User: The target is a DUF2442 domain-containing protein from Bacteroidota.

Target sequence: MGIVSNRRKDQELKVVFNDDSLILELDGKETAIPLLWYQSLLQASAEEKANWILSDDGNKLIWKNLNIEILI

Starting minibinder: SEEERRRRVEALKLVLGGLQKAFRYFSFGEAEDFRRIVRRTRRVARRRGLMLFHRLLVELRRVYDAGGGDMHARAPALFTEMFVEVRARLRAN

The two are predicted to dock like this:
Amino acid sequence: MGIVSNRRKDQELKVVFNDDSLILELDGKETAIPLLWYQSLLQASAEEKANWILSDDGNKLIWKNLNIEILI
Amino acid sequence: SEEERRRRVEALKLVLGGLQKAFRYFSFGEAEDFRRIVRRTRRVARRRGLMLFHRLLVELRRVYDAGGGDMHARAPALFTEMFVEVRARLRAN
């Protein structure tokens, strides 16, 4: 029983990068966010791009080292 | 003053959050939610003296209401200008 607490993530949230976009898939809906809107993320290494966490309420992707929060 | 800077940062964060929601509603075609969040974000921008964002949000809504090819040709550039600028101003504070 204590599994209900999230749309966690593992199954209903995907974050994928291509050369110019962050592809966010959440709950079967997909959006492509241009990386130029988040220039430090555009310039980041693949390791840094992958280094995100969810906020405590699950409503934001957070790249702490880049000081970026993206509302999902 | 420090209080004025904090208020400006807070207003910029509200505008950024509104833009993120507006883009999601735009992407999914949720017109009523889009219009509502654009209006709220525009009002925040005006009240807090962020007049560039106010004007760009007015234009974004006009372009959205016109629809069709004009919307598809111009809305991405308006979002781009606003996202780049709000993040630049947040970095400057």
């Amino acid at each position: 029983m204590g599994i209900v607490s999230n749309r966690r993530k593992d199954q209903e949230l995907k974050v994928v990068f291509n050369d110019d976009s962050l592809i966010l898939e959440l709950d079967g809906k997909e959006t492509a966010i241009p990386l130029l809107w988040y220039q430090s993320l555009l310039q980041a290494s693949a390791e840094e791009k992958a280094n995100w966490i969810l906020s405590d309420d699950g409503n934001k992707l957070i790249w702490k080292n880049l000081n970026i929060e993206i509302l999902i | 003053s420090e209080e004025e800077r904090r208020r400006r940062v807070e207003a910029l964060k509200l505008v950024l959050g509104g833009l993120q929601k507006a883009f999601r509603y735009f992407s999914f075609g949720e017109a009523e939610d889009f219009r509502r969040i654009v209006r709220r974000t525009r009002r925040v921008a005006r009240r807090r003296g962020l007049m560039l964002f106010h004007r760009l949000l007015v234009e974004l809504r006009r372009v959205y209401d016109a629809g069709g090819g004009d919307m598809h040709a111009r809305a991405p550039a308006l979002f781009t200008e606003m996202f780049v600028e709000v993040r630049a101003r947040l970095r400057a504070n």

All structures and binding outcomes here come from computation, not experiment. Would the binder mutation Phe23Asp help or hurt the interaction?

Expert: It is predicted to hurt. Phe23, in the binder's first helix, rests against target Ile33 and Trp37, while the mutant has no reliable pose. A charge probably suits this hydrophobic patch poorly.

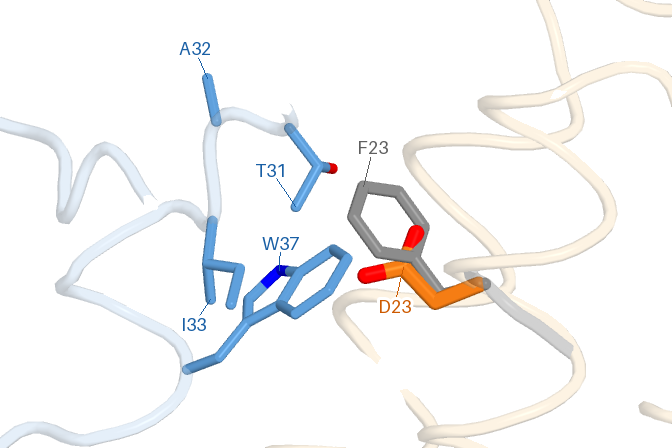
Phe23Asp overlaid on the earlier pose, with the old side chain gray, the new orange, and target Thr31, Ala32, Ile33 and Trp37 blue. Here and below, any dashes link polar atoms that lie close in one sampled model; the text goes by what most predictions agree on, which may be fewer bonds.

User: What is the expected outcome of Phe23Tyr?

Expert: Probably improved binding. Tyrosine keeps the ring's contacts, adds target Thr31, Ala32 and Pro34, and hydrogen-bonds to the Ala32 backbone, which plausibly explains the gain. This becomes the best design so far.

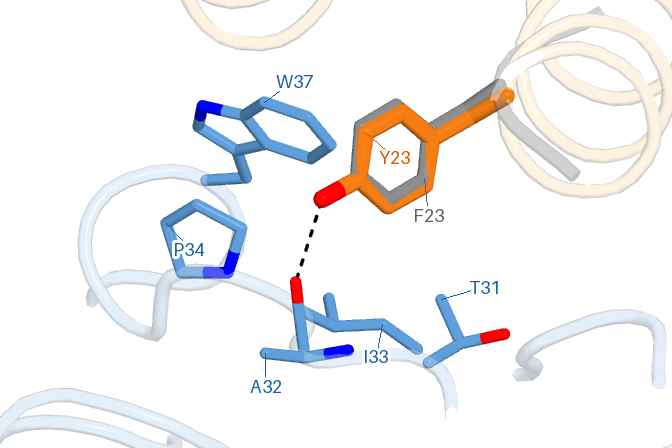
Phe23Tyr beside target Thr31 through Pro34 and Trp37.

User: Classify Phe79Ile/Thr80Ile as affinity-enhancing, affinity-reducing or neutral.

Expert: Strongly affinity-reducing, by prediction. Both original residues, in the binder's fourth helix, touch target Trp37, and Thr80 hydrogen-bonds to it. The mutant cannot be placed confidently, and the two effects cannot be separated.

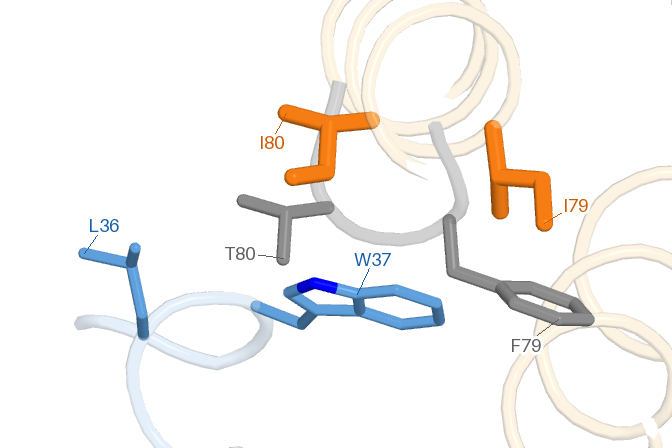
Phe79Ile/Thr80Ile beside target Leu36 and Trp37.

User: Is Tyr23Leu better, worse or the same as the best design so far?

Expert: Far worse in the prediction, with no dependable pose. Leucine is hydrophobic, but probably cannot replace the broad ring lying against target Thr31 through Pro34 and Trp37. Tyr23 stays.

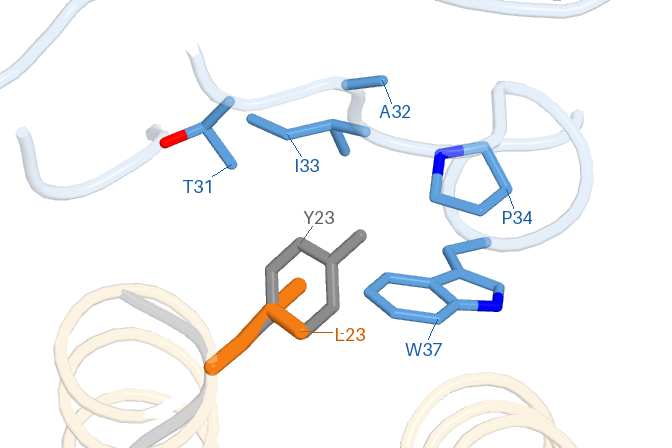
Tyr23Leu overlaid on the earlier pose, near target Thr31 through Pro34 and Trp37.

User: Would Glu30Pro/Pro76Met help or hurt?

Expert: It is expected to help. Pro30, in a binder loop, gives up a salt bridge to target Lys29. Met76, in the fourth helix, reaches target Pro34 and Trp37, where proline made no steady contact.

Binder Ser27 and Phe28 also gain interactions with target Thr31, while binder Gln20 loses its hydrogen bond to the target's Leu71 backbone. Extra hydrophobic packing may contribute, but neither mutation is isolated. Both carry forward.

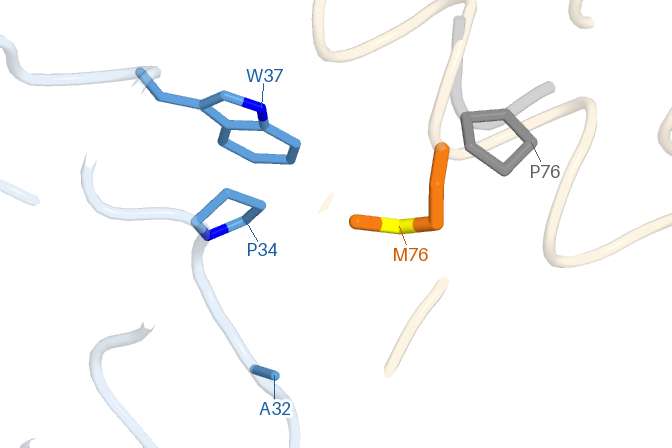
Pro76Met beside target Ala32, Pro34 and Trp37.

User: What outcome is expected for Thr80Arg?

Expert: Probably greatly diminished binding. Threonine sits against target Trp37 and hydrogen-bonds to it, whereas arginine yields no credible pose. The long, charged side chain may not fit there.

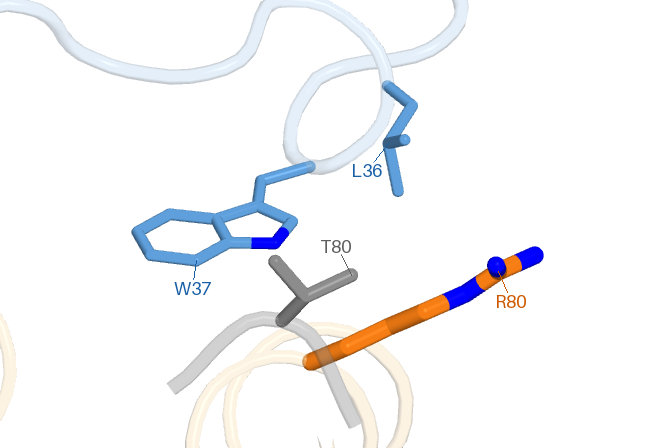
Thr80Arg beside target Leu36 and Trp37.

User: How would you classify Ser27His/Phe28Gln?

Expert: As sharply reducing predicted affinity. In the first helix, His27 still touches target Thr31 but lacks serine's hydrogen bond. Gln28 bonds to Thr31 instead, yet packs only against target Lys29, where phenylalanine covered Lys29 through Thr31. Losing that coverage of the strand may matter, though either mutation could be responsible.

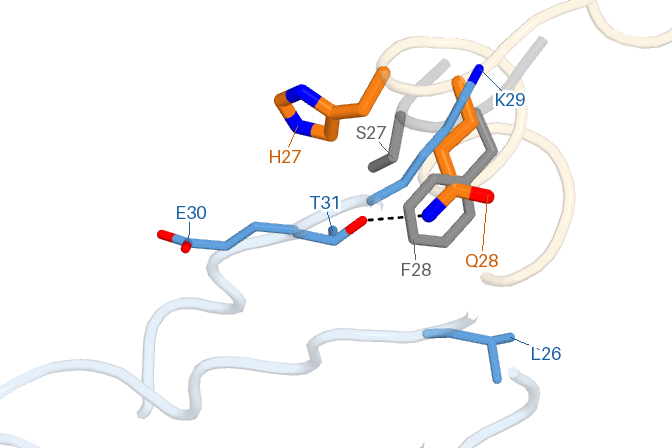
Ser27His/Phe28Gln beside target Leu26 and Lys29 through Thr31.

User: Is Gln20Trp/Thr80Val better, worse or the same?

Expert: Much worse, as modelled, with no trustworthy pose. Gln20, in the first helix, hydrogen-bonds to target Tyr38 and the Glu69 backbone, which bulky tryptophan is unlikely to reproduce. Valine lacks the hydroxyl that binder Thr80 offers target Trp37. Either change could explain the drop.

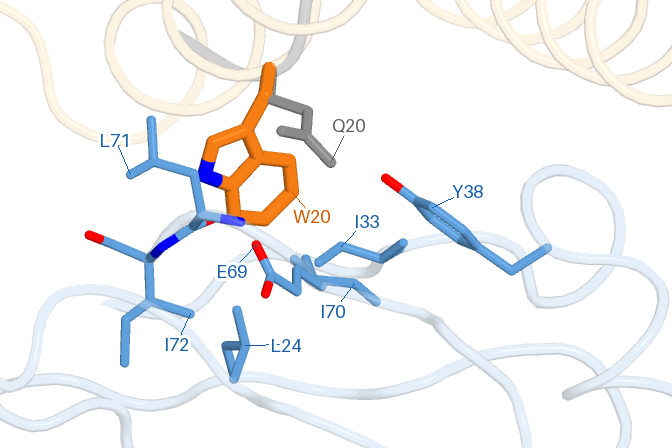
Gln20Trp overlaid on the earlier pose, near target Tyr38 and Glu69 through Ile72.

User: Would Phe83Arg help or hurt?

Expert: It is predicted to hurt badly. Phe83, in the fourth helix, lies against target Trp37. Arginine keeps that contact and hydrogen-bonds to target Tyr38, but the pose shifts. Binder Gln20 loses its bond to Tyr38 and its packing against target Leu71, and binder Phe28 leaves target Glu30. These losses appear to outweigh the new bond.

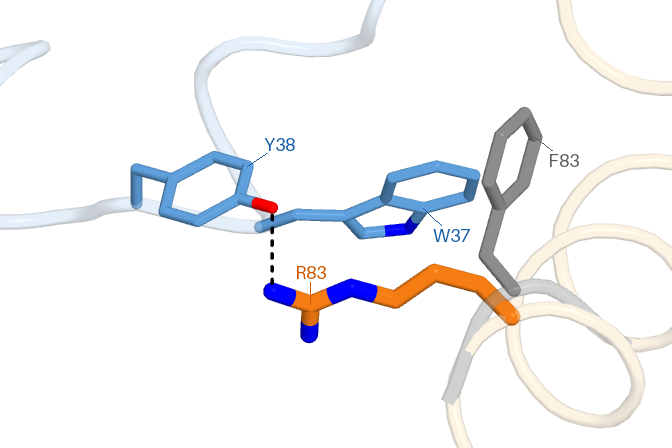
Phe83Arg near target Trp37 and Tyr38, with the old binder overlaid on the new pose.

User: What is the expected outcome of Phe83Tyr?

Expert: Probably much weaker binding. Only a hydroxyl is added to the ring touching target Trp37, yet no reliable pose emerges. The site may lack room for it or disfavor polar groups.

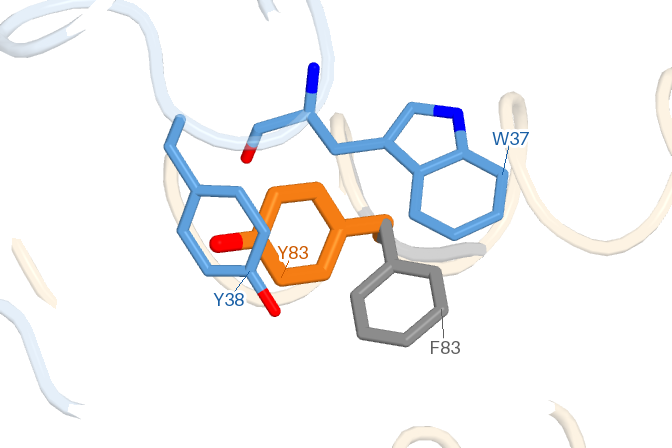
Phe83Tyr overlaid on the earlier pose, near target Trp37 and Tyr38.

User: Classify the Gln20Tyr/Phe79Leu mutant.

Expert: Strongly affinity-reducing in the model. Tyr20 keeps a hydrogen bond to target Tyr38, bonds to the backbone of Leu71 rather than Glu69, and meets Ile33 and Trp37. Binder Leu79 only grazes Trp37.

The pose shifts, and binder Lys21, Ser27 and Met76 lose interactions with target Leu71, Thr31 and Trp37, respectively. The cost may lie in this wider rearrangement.

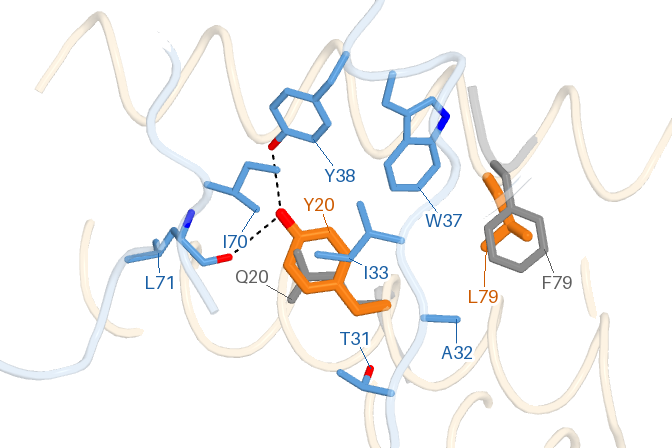
Gln20Tyr/Phe79Leu near target Ile33, Trp37, Tyr38 and Leu71, with the old binder overlaid on the new pose.

User: Is Arg24Glu better, worse or the same?

Expert: Far worse, by prediction. Arg24, in the first helix, lies against target Ile72 and hydrogen-bonds to its backbone. Glutamate hardly reaches it, and binder Ser27 loses its bond to target Thr31. Arginine's length and hydrogen-bond donors probably suit this end of the target chain.

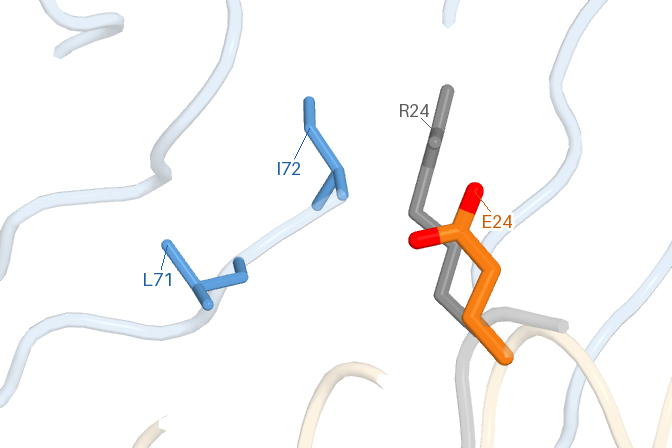
Arg24Glu beside target Leu71 and Ile72.

User: Would Ser27Val help or hurt?

Expert: Neither, really: predicted binding is about the same. Valine only brushes target Glu30 and Thr31, so serine's hydrogen bond to Thr31 seems dispensable. The best design so far keeps Ser27.

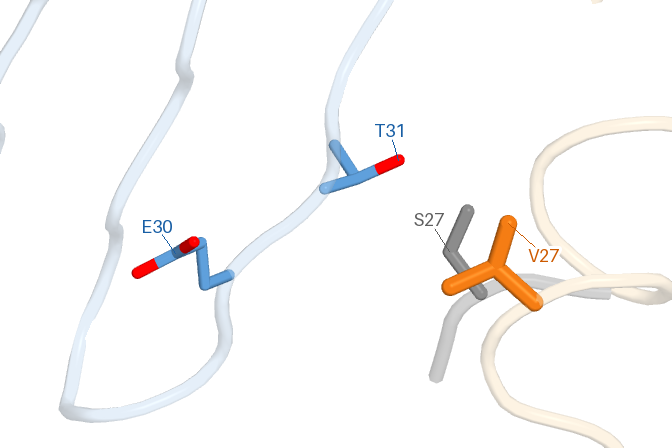
Ser27Val beside target Glu30 and Thr31.

User: What outcome is expected for Phe79Asp?

Expert: Probably greatly diminished binding, with no convincing pose. A small, charged group is likely a poor substitute for the ring against target Trp37.

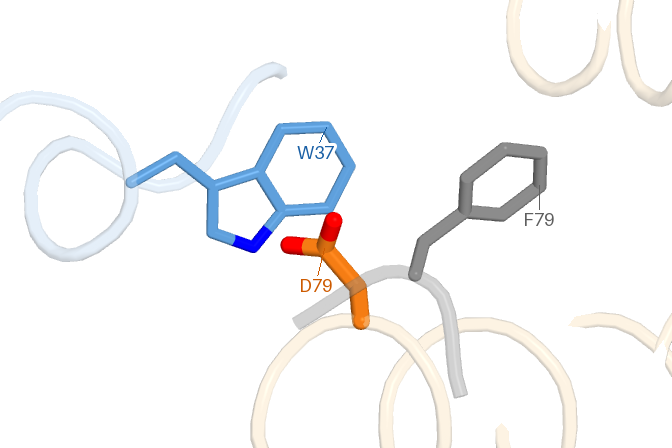
Phe79Asp overlaid on the earlier pose, near target Trp37.

User: Classify Phe79Leu on its own.

Expert: Strongly affinity-reducing, as computed. Leucine preserves hydrophobicity, yet the binder cannot be placed confidently. This suggests that packing against target Trp37 depends on phenylalanine's size or flat shape.

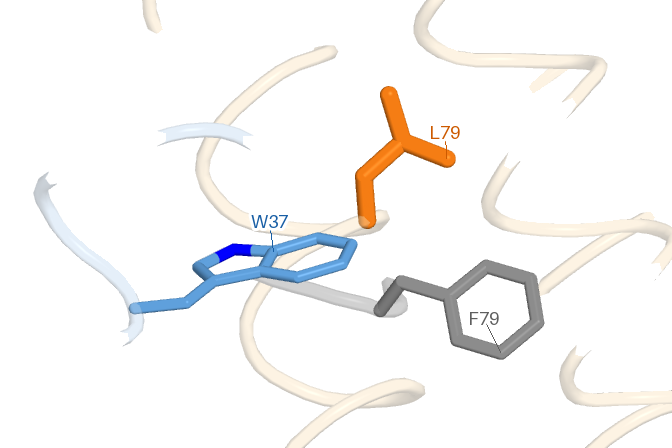
Phe79Leu beside target Trp37.

User: Is Arg87Asp better, worse or the same?

Expert: Far better in the prediction. Arg87, in the fourth helix, hydrogen-bonds to the target's Trp37 backbone and touches Tyr38. Aspartate touches both and bonds to the target's Gln39 backbone, where its short side chain may be well placed to accept a hydrogen bond.

Binder Arg91 now meets Gln39, and binder Gln20 regains its bond to the target's Leu71 backbone. Binder Tyr23 loses packing against target Ala32, and binder Ser27 and Phe28 lose interactions with target Thr31, apparently at an affordable cost. Asp87 carries forward.

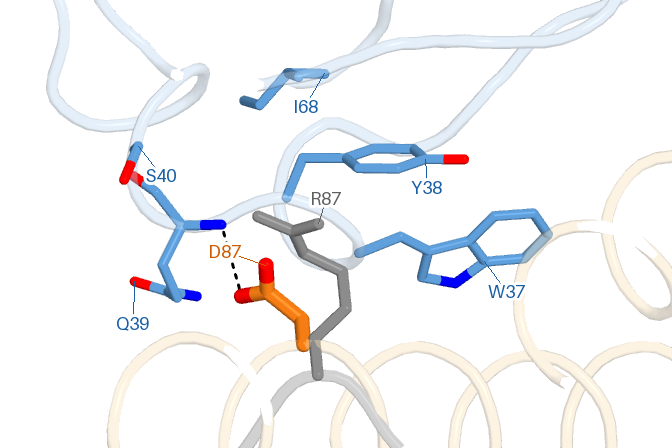
Arg87Asp beside target Trp37 through Ser40 and Ile68.

User: Would Phe28Gly/Phe83Trp help or hurt?

Expert: It is expected to hurt greatly. Gly28 trades ring packing against target Lys29 and Glu30 for a backbone hydrogen bond to Lys29. Trp83 still touches target Trp37 and Tyr38 and adds a bond to Tyr38, while binder Lys21 leaves target Leu71. The missing ring, glycine's flexibility or tryptophan's bulk could each contribute.

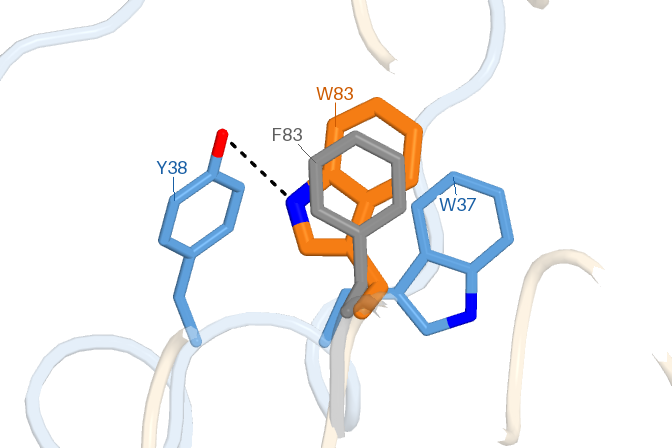
Phe83Trp beside target Trp37 and Tyr38.

User: What is the expected outcome of Gly17Ser/Tyr23His?

Expert: Probably unchanged binding. Position 17, in the first helix, only grazes target Leu71 either way. His23 keeps a ring against target Thr31 and Trp37 but loses the Ala32 backbone bond. The pose shifts, with binder Ser27 bonding to Thr31 and binder Phe28 reaching target Leu26, perhaps in compensation. Neither mutation is kept.

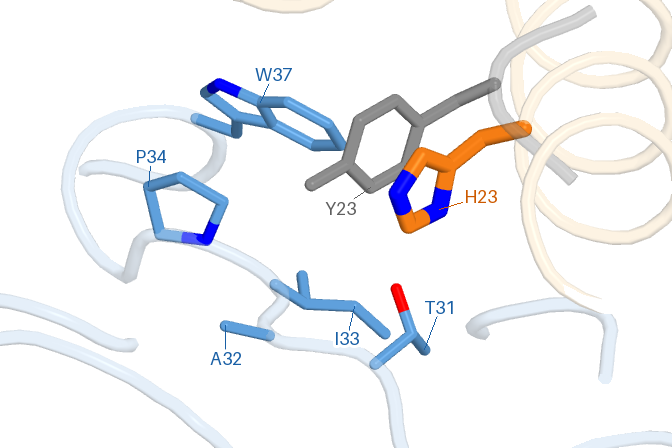
Tyr23His beside target Thr31 through Pro34 and Trp37.

User: Classify the Phe83Asp mutant.

Expert: Predicted to be strongly affinity-reducing, with no dependable pose. Phenylalanine nestles against target Trp37 and Tyr38, and burying a charge beside those rings is probably costly.

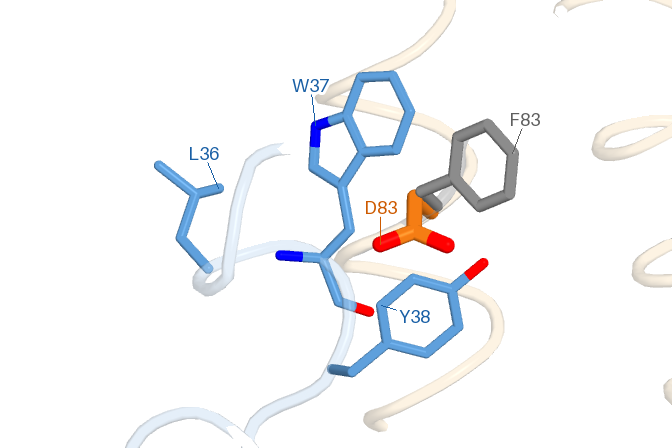
Phe83Asp overlaid on the earlier pose, near target Leu36, Trp37 and Tyr38.

User: Which design is best overall, and what does this target want from a binder?

Expert: The best is Phe23Tyr/Glu30Pro/Pro76Met/Arg87Asp, which has a confidently modelled interface and is predicted to bind far better than the start.

Its sequence: SEEERRRRVEALKLVLGGLQKAYRYFSFGPAEDFRRIVRRTRRVARRRGLMLFHRLLVELRRVYDAGGGDMHARAMALFTEMFVEVDARLRAN

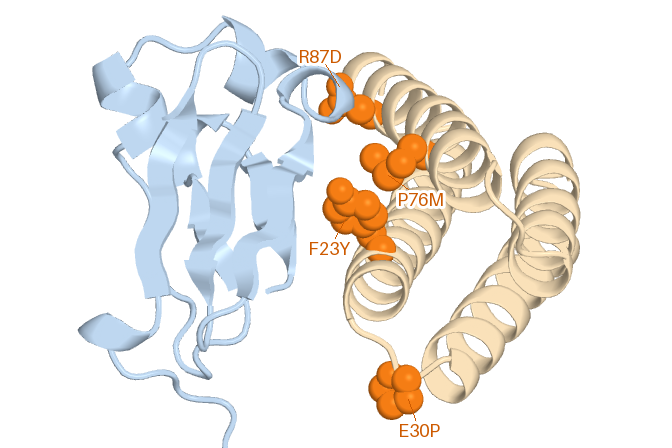
The final complex, with the target pale blue, the binder pale orange, and side chains that differ from the start as orange spheres.

The predictions favor surrounding target Trp37 with binder Phe79 and Phe83, a small hydrogen-bonding Thr80, and an aromatic ring at position 23. There, tyrosine beats phenylalanine, and histidine roughly matches tyrosine when paired with Gly17Ser. Met76 joins this cluster, though its benefit is seen only together with Pro30.

Around that core, they favor aspartate over arginine at binder position 87, facing the target's Gln39 backbone. They also favor keeping binder Gln20 for hydrogen bonds to target Tyr38, Glu69 and Leu71, and binder Phe28 against target Lys29 and Glu30, although both inferences rest on double mutants. Binder Arg24 is preferred to glutamate, even though its contact is not evident in the final interface, while position 27 tolerates valine.

The predictions argue against aspartate or leucine at binder positions 23 and 79, arginine at 80, and charge or even an added hydroxyl at 83. An extra hydrogen bond is not expected to pay off if it disrupts the surrounding contacts.